How can an antibody grip a surface where acidic side chains lie among aromatic rings and a lysine? Charges need partners or water, while rings favor cover. This site on the divalent-cation tolerance protein CutA from Methanolinea sp. poses both problems.

Target sequence: MGSMQQEPVVILVTAGREEAAAIARTLVSEGCAACVNIIDVTSFYRWKGELCEDPEQLLIIKTTRDQSDATISRVRELHSYDLPEMILLPVVGGYLPYLQWFCDEVRR

Starting antibody Fv: VH: QVQLQQWGAGLLKPSETLSLTCGVYGESLSKDFWSWVRQPPGKRLEWIGEIFRTGSTIYHPSLKSRVTISLDMSKNQFSLNLTSVTAADTAVYFCARGATFKYLRTDPWGQGTLVTVSS VL: DIQMTQSPSFVSASVGDRVTITCRASQGISIGLAWYQQKPGKAPKLVIYAISNLHSGVPSRFSGSGSGTEFTLTISSLQPEDFATYYCQHYGEPSSFGQGTKLEIK

Co-folded model of the target and the binder:
Amino acid sequence: MGSMQQEPVVILVTAGREEAAAIARTLVSEGCAACVNIIDVTSFYRWKGELCEDPEQLLIIKTTRDQSDATISRVRELHSYDLPEMILLPVVGGYLPYLQWFCDEVRR
Amino acid sequence: QVQLQQWGAGLLKPSETLSLTCGVYGESLSKDFWSWVRQPPGKRLEWIGEIFRTGSTIYHPSLKSRVTISLDMSKNQFSLNLTSVTAADTAVYFCARGATFKYLRTDPWGQGTLVTVSS
Amino acid sequence: DIQMTQSPSFVSASVGDRVTITCRASQGISIGLAWYQQKPGKAPKLVIYAISNLHSGVPSRFSGSGSGTEFTLTISSLQPEDFATYYCQHYGEPSSFGQGTKLEIK
């Protein structure tokens, strides 16, 4: 990563189809994230003894480490779930020009 | 807003079947778990059981042999049947929305129905 | 099955007092704990869900906390409308309620 001032990170968030795009638009327009990808997923989990199977969408949120707490808080405000999945992953490397653009766009 | 409204007969004789219905307004039954709770006069709240959108149920062990909770998706209603009632089943019965993994709020509740079983 | 034990069963308090009500679970529980307020002749109203989340429209003087087997509801400055019976609930399989705490005006 060279001498980048900010560490790139990815936040994974699962949301319903009705709200995923609105969350993504808000995060990018407010500068919390450089980019958000949305993909369709099927979530399998157990709750109260039931095997649940839910169609949902996964948001792949590209931001920086120093903005990650604020971004998680903002998703919490926008998300209708009371216990939303939000998982922070480090970016350990990649195509440097893209990663530089990525970090520069956060907070712009 | 989601609202629950309940109805059914409130006066029973021993050995009869208690039958109550809860109508759900403002939300599909398929979105949540749906519960029945009762409260004998002057006593604590007692959970009876709940039903999931698949029709799968779980009941309190002490009532399991007598209780049936059912869904009617076409009317957006769910129901409680409790067989072989005794005076011990006298209580106010409530329907309520149950928590899901995504939505941990356990409201709203129905208005309550007093069911009295004569001794 | 998880049993919920509430204490105290009865509180006599004055307006402005701080009141704390405790629920203890027979086994550790994760996040599935709620607190309800119930007035005579009415359905219970949700006050706190998921241990510490304040339900919409509930005054900020109410708070919930706890983990593992011990959970508390606190009212920081008691108001006249707060006199009611309070219940905790674990939403498990089966779900269970505490026996209730009646809060009366002194």
């Amino acid at each position: 990563m060279g001498s980048m001032q900010q560490e790139p990170v990815v936040i994974l968030v699962t949301a319903g189809r009705e709200e995923a795009a609105a969350i993504a638009r808000t995060l990018v327009s407010e500068g919390c994230a450089a980019c958000v990808n949305i993909i369709d997923v099927t979530s399998f989990y157990r709750w109260k003894g039931e095997l649940c199977e839910d169609p949902e969408q996964l948001l792949i949120i590209k931001t920086t480490r120093d903005q990650s707490d604020a971004t998680i808080s903002r998703v919490r405000e926008l998300h209708s779930y009371d216990l939303p999945e939000m998982i922070l992953l480090p970016v350990v490397g990649g195509y440097l020009p893209y990663l530089q653009w990525f970090c520069d766009e956060v907070r712009r | 807003q989601v609202q629950l409204q309940q109805w059914g007969a409130g006066l029973l004789k021993p050995s009869e079947t208690l039958s109550l219905t809860c109508g759900v307004y403002g939300e599909s039954l398929s979105k949540d778990f749906w519960s029945w709770v009762r409260q004998p006069p002057g006593k604590r709240l007692e959970w009876i059981g709940e039903i999931f959108r698949t029709g799968s149920t779980i009941y309190h062990p002490s009532l399991k042999s007598r209780v049936t909770i059912s869904l009617d998706m076409s009317k957006n209603q769910f129901s409680l049947n409790l067989t072989s009632v005794t005076a011990a089943d006298t209580a106010v019965y409530f329907c309520a929305r149950g928590a899901t993994f995504k939505y941990l709020r356990t409201d709203p509740w129905g208005q309550g129905t007093l069911v009295t079983v004569s001794s | 099955d998880i049993q919920m034990t509430q204490s105290p069963s009865f509180v006599s308090a004055s307006v402005g007092d701080r009141v704390t009500i405790t629920c203890r679970a027979s086994q550790g529980i994760s996040i599935g704990l709620a607190w309800y307020q119930q007035k005579p002749g009415k359905a219970p109203k949700l006050v706190i869900y998921a241990i510490s989340n304040l339900h919409s429209g509930v005054p900020s003087r109410f708070s919930g906390s706890g983990s593992g087997t011990e959970f508390t509801l606190t009212i920081s400055s008691l108001q006249p409308e707060d006199f009611a019976t309070y219940y905790c609930q674990h939403y498990g399989e089966p779900s269970s309620f505490g026996q209730g705490t009646k809060l009366e005006i002194k």

Binder residues are marked HC (heavy chain) or LC (light chain), and unmarked residues belong to the target. Numbering runs sequentially along each chain. All structures and binding effects here are computed and have yet to be confirmed by experiment.

## Variant 1

HC K102, in CDR-H3, forms salt bridges with D54 and E56, while framework residue LC Y49 rests against D82. Would dropping HC K102R/LC Y49F from the panel mean missing a better binder?

Result: No, predicted binding is about the same, and the start remains the running best. Arginine reaches Y45 and keeps the E56 bridge but loses D54, perhaps an even trade. Phenylalanine still meets D82.

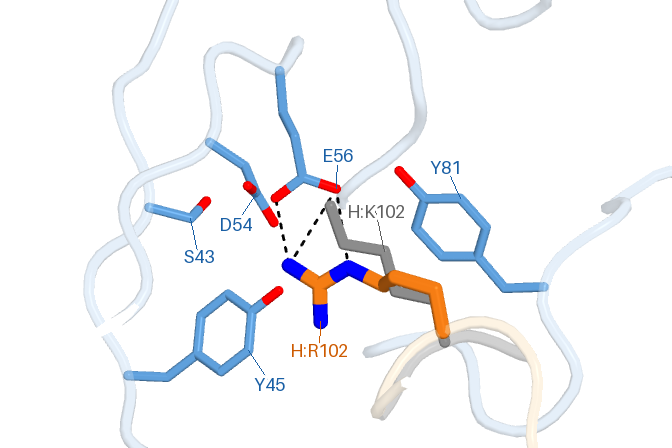
HC K102R, with the old side chain gray, the new one orange, and target residues including Y45, D54 and E56 blue. Each close-up shows one of several predicted models, with close polar atoms joined by dashes; the text follows the consensus of the predictions, so the two can differ.

## Variant 2

HC F33, in CDR-H1, contacts W47, K48 and E50, and HC F101, in CDR-H3, lies against Y45, W47 and L83. Does HC F33Q/HC F101R weaken or strengthen the association?

Result: It is predicted to strengthen it, and becomes the running best. Glutamine only grazes W47 and K48. Arginine retains contact with both rings and hydrogen-bonds to the L83 backbone. Its long stem and polar tip may suit this mixed patch, though neither change is tested alone.

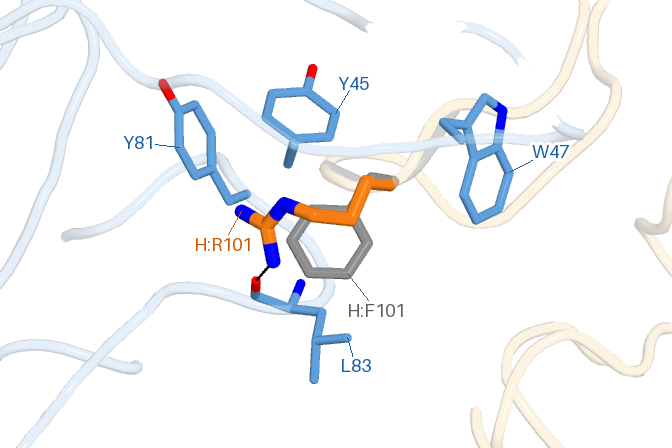
HC F101R with target Y45, W47, Y81 and L83.

## Variant 3

In CDR-L3, LC Y91 touches W47 and LC E93 touches K48. Is LC Y91D/LC E93V harmful or helpful to the complex?

Result: Helpful, by prediction, and both changes carry forward. Aspartate forms a salt bridge with K48, and valine keeps contact with that lysine. Together they plausibly move a negative charge to where it pairs better.

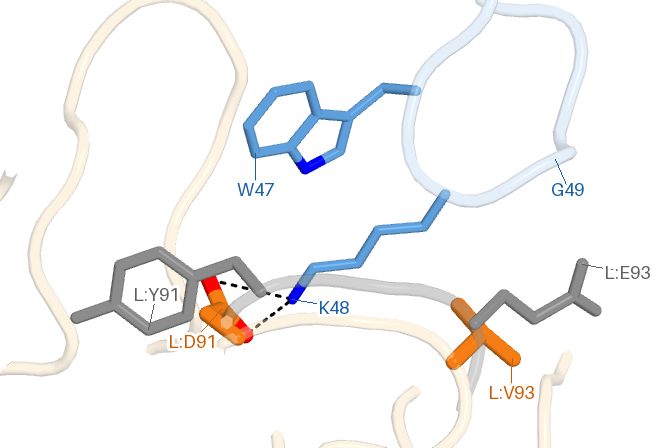
LC Y91D/LC E93V with target W47, K48 and G49.

## Variant 4

HC R101 contacts Y45, W47 and the L83 backbone. HC Y103 hydrogen-bonds to S80 and lies against S80 and Y81. Is HC R101P/HC Y103H predicted to improve on the running best?

Result: No, it is a large step backward. Proline still meets both rings but loses the backbone bond, and histidine merely brushes D82. Losing these holds on the target loop probably contributes.

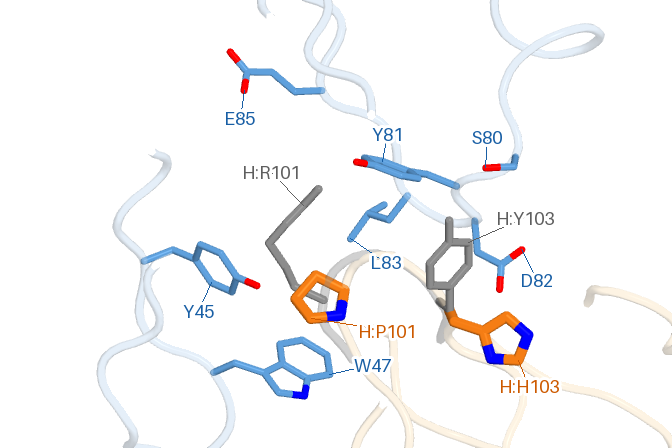
HC R101P/HC Y103H with target Y45, W47, S80, Y81 and L83.

## Variant 5

HC T57, in CDR-H2, grazes E50. HC L104 nestles against W47, D82 and L83, with its backbone hydrogen-bonded to D82. How would you rate HC T57F/HC L104W for binding?

Result: Very harmful, as modelled. Both positions keep their contacts, but HC R101 exchanges its L83 bond for a salt bridge with E56. The bulky tryptophan may shift CDR-H3, although the phenylalanine could also matter.

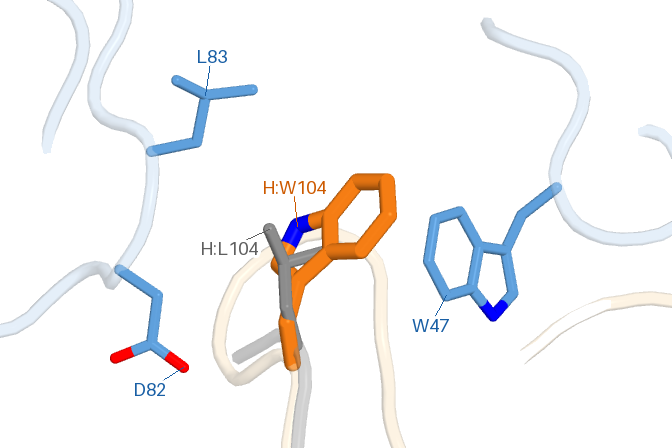
HC L104W with target W47, D82 and L83.

## Variant 6

HC A99 bonds to W47 through its backbone, while LC N53, in CDR-L2, has no lasting target contact. Would HC A99I/LC N53S tighten or loosen the grip?

Result: Neither appreciably, by prediction, so the running best stands. Isoleucine adds contact with W47 as HC L104 loses it, which may cancel out. Serine makes no stable contact either.

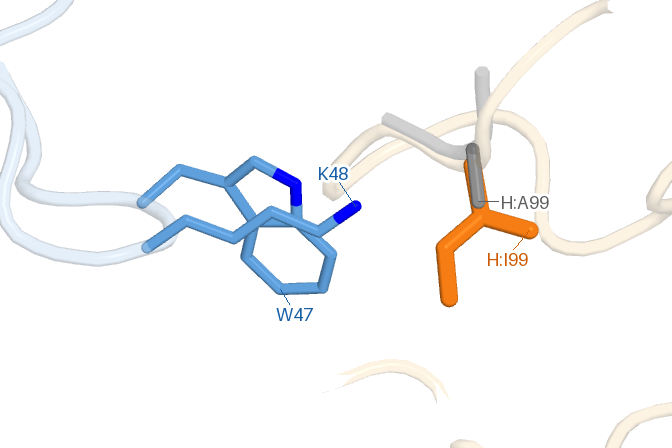
HC A99I with target W47 and K48.

## Variant 7

HC T100 skims W47, and HC R101 spans Y45, W47 and the L83 backbone. Would dropping HC T100L/HC R101Y mean missing a better binder?

Result: No, predicted binding declines sharply. Leucine meets Y45 and W47. Tyrosine touches both, along with Y81 and L83, and bonds to E56 and the L83 backbone. However, HC Y103 no longer rests against S80 and Y81, suggesting that local gains come at a neighbor's expense.

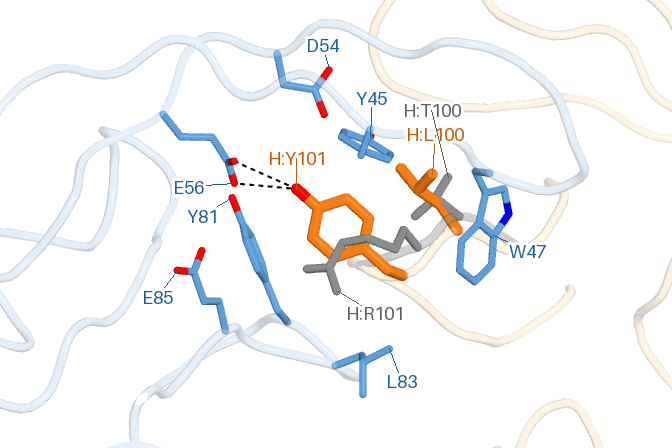
HC T100L/HC R101Y with target Y45, W47, E56, Y81 and L83.

## Variant 8

HC F52, in CDR-H2, covers W47, E50 and C52, and HC L104 meets W47, D82 and L83. Does HC F52P/HC L104I weaken or strengthen the association?

Result: It weakens it in the model. Isoleucine preserves leucine's contacts, but proline loses hold of the target and HC I58 leaves K48. Removing the ring or constraining the CDR-H2 backbone could explain the decline.

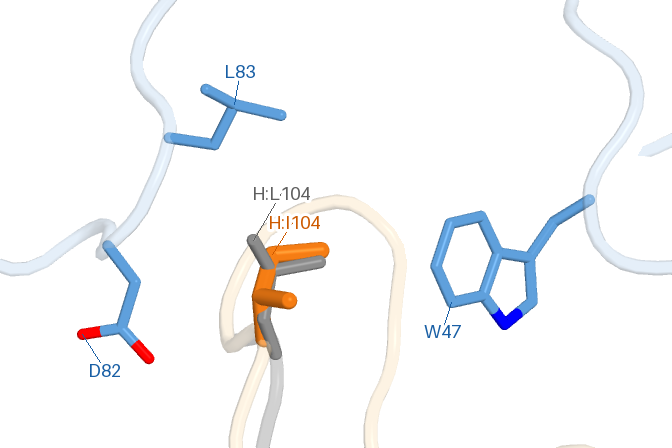
HC L104I with target W47, D82 and L83.

## Variant 9

HC D32 has no stable target contact, HC S56 in CDR-H2 brushes E50, and LC Y49 rests on D82. Is HC D32Y/HC S56R/LC Y49P harmful or helpful to the complex?

Result: Helpful, as computed, making this the running best. Arginine lies along G49 and E50, forms a salt bridge with E50 and bonds to the K48 backbone. Tyrosine makes no lasting contact, and proline still meets D82. Elsewhere, HC T54 bonds to E50, while HC K102 and LC I31 engage L83. Arginine's reach and charge offer a likely explanation, but the three changes cannot be separated.

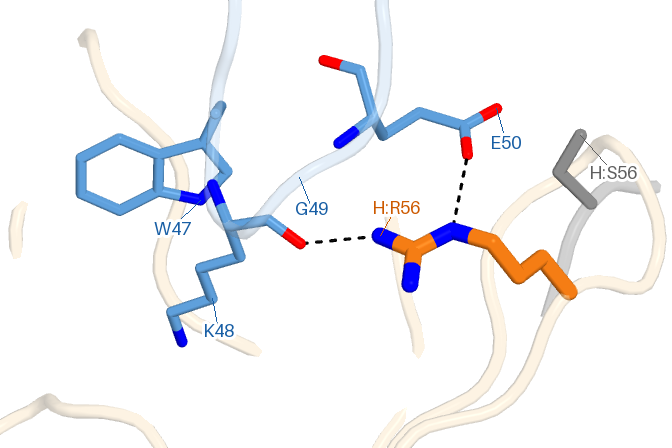
HC S56R with target K48, G49 and E50.

## Variant 10

HC L104 sits against W47, D82 and L83, and LC P49 against D82. Is HC L104F/LC P49V predicted to improve on the running best?

Result: No, it is a step backward. Both replacements keep those contacts, yet HC R53 and HC K102 lose their bonds to the backbones of E53 and L83, respectively. The binder may be seated a little differently.

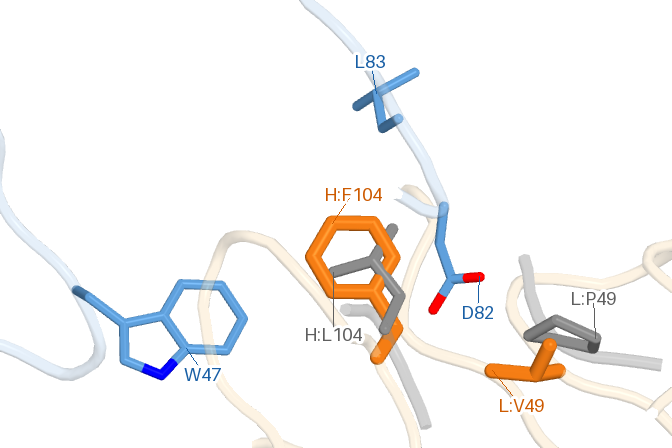
HC L104F/LC P49V with target W47, D82 and L83.

## Variant 11

HC R53 bonds to the E53 backbone, the HC A99 backbone bonds to W47, and LC V93 touches K48. How would you rate HC R53Y/HC A99I/LC V93R?

Result: Harmful, by prediction. Tyrosine loses the E53 bond, while isoleucine keeps the W47 bond. Arginine adds a bond to the K48 backbone, but HC I58 loses contact with that lysine. The missing E53 bond or the extra positive charge near K48 may be responsible.

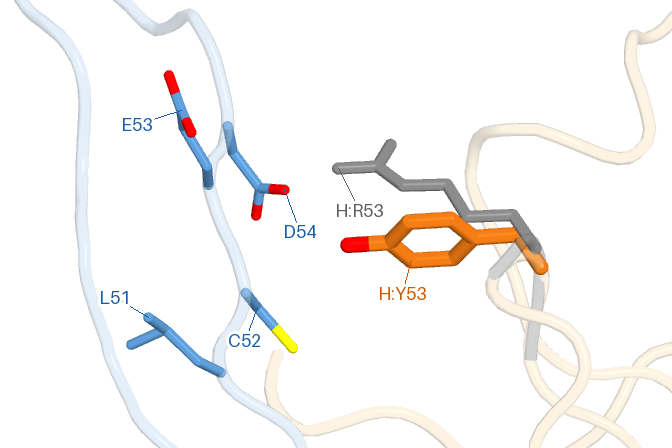
HC R53Y with target L51, C52, E53 and D54.

## Variant 12

HC L104 covers W47, D82 and L83, while LC G92 just reaches K48. Would HC L104N/LC G92E tighten or loosen the grip?

Result: It is expected to loosen it greatly. Asparagine retains only the backbone bond to D82, and glutamate finds no steady partner. HC R56 and LC N53 also lose hydrogen bonds. A polar amide probably replaces leucine's greasy surface poorly, though losing glycine's flexibility may also hurt.

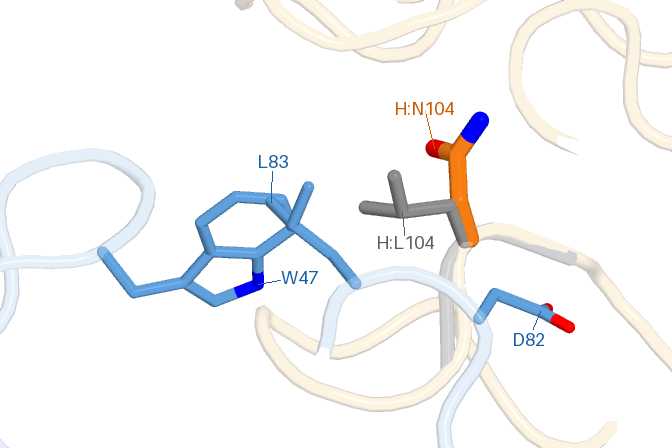
HC L104N with target W47, D82 and L83.

## Variant 13

HC Y103 bonds to S80 and leans on S80 and Y81, and LC G92 grazes K48. Would dropping HC Y103L/LC G92I mean missing a better binder?

Result: No, modelled binding declines. Leucine keeps only Y81, and isoleucine makes no lasting contact. As with histidine earlier, the S80 bond disappears, suggesting that tyrosine's length and hydroxyl matter.

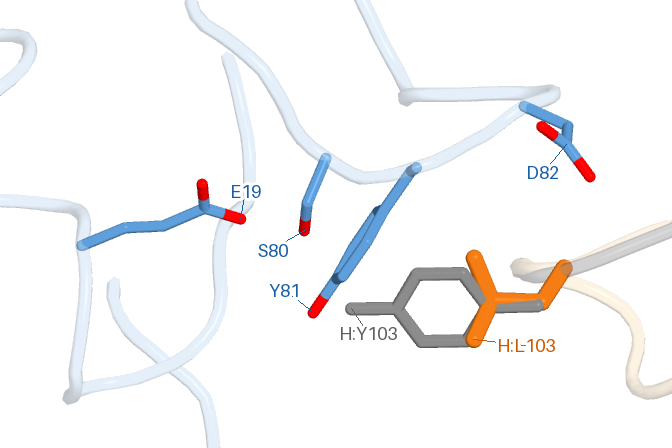
HC Y103L with target E19, S80, Y81 and D82.

## Variant 14

HC F52 now rests on E50. HC K102 pairs with D54 and E56 and makes backbone bonds with D82 and L83. Does HC F52K/HC K102R weaken or strengthen the association?

Result: It is predicted to weaken it. Lysine still meets E50, and arginine keeps both salt bridges but loses the L83 bond. HC T54, HC R56 and HC A99 also lose hydrogen bonds. Since HC K102R appears in an earlier neutral pair, the lost ring is suspect, although the background differs.

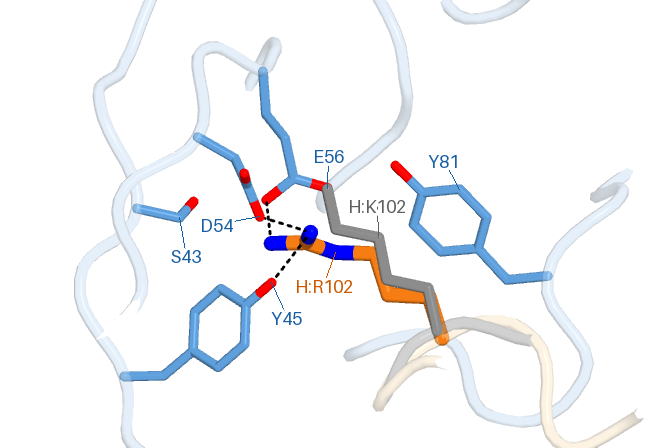
HC K102R with target Y45, D54, E56 and Y81.

## Variant 15

HC T100 brushes W47, LC P49 touches D82, and LC H55 has no stable target contact. Is HC T100Q/LC P49Y/LC H55Q harmful or helpful to the complex?

Result: Harmful, as computed. Contacts at the changed positions stay the same and do not explain it. The cost may be indirect, as HC T54 and HC R56 lose hydrogen bonds and LC I31 leaves L83.

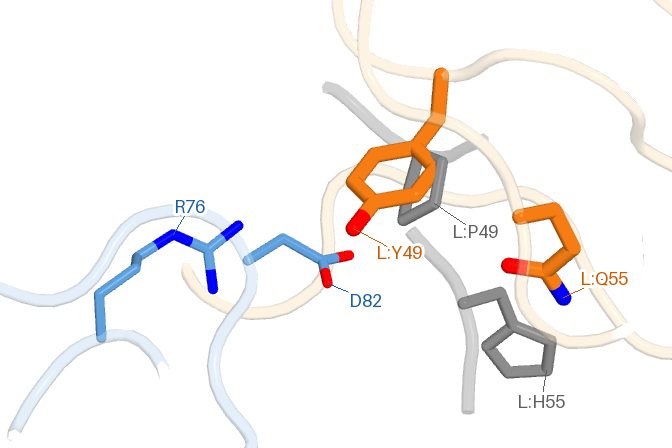
LC P49Y/LC H55Q with target R76 and D82.

## What the predictions favor

Variant 9 is the overall best, with a confidently modelled interface and far better predicted binding than the start. It carries HC D32Y/F33Q/S56R/F101R and LC Y49P/Y91D/E93V.

Final sequence: VH: QVQLQQWGAGLLKPSETLSLTCGVYGESLSKYQWSWVRQPPGKRLEWIGEIFRTGRTIYHPSLKSRVTISLDMSKNQFSLNLTSVTAADTAVYFCARGATRKYLRTDPWGQGTLVTVSS VL: DIQMTQSPSFVSASVGDRVTITCRASQGISIGLAWYQQKPGKAPKLVIPAISNLHSGVPSRFSGSGSGTEFTLTISSLQPEDFATYYCQHDGVPSSFGQGTKLEIK

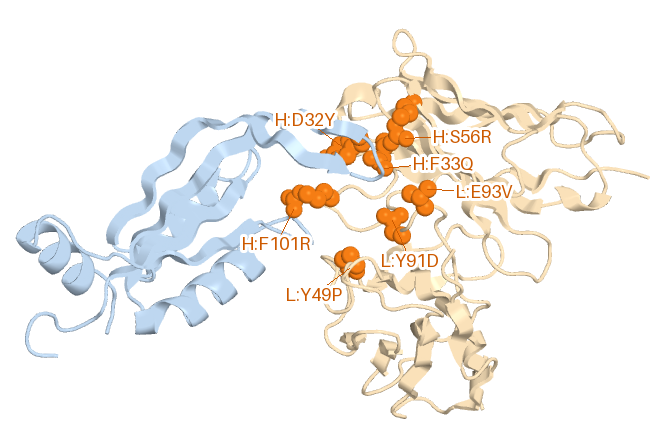
The final complex, with the target pale blue, the binder pale orange, and side chains that differ from the start as orange spheres.

Every variant combines changes, so preferences at single positions are inferences. In CDR-H3, the predictions favor arginine at HC 101 across Y45 and W47, tyrosine at HC 103 against S80 and Y81, and leucine at HC 104 against W47, D82 and L83. Positive charges complete this stretch, with HC K102 pairing with D54 and E56, and HC R105 with D82.

Around K48 and E50, they favor complementary charges backed by nonpolar contact. HC E50 and LC D91 pair with K48 while HC I58 and LC V93 rest against it. The long, basic HC R56 and the aromatic HC F52 meet the target's E50.

The predictions argue against enlarging, reshaping or adding polarity to HC L104, replacing the rings of HC F52 or HC Y103, putting proline or tyrosine at HC 101, and adding bulk at LC G92. Extra contacts appear worthwhile only when the neighboring anchors stay in place.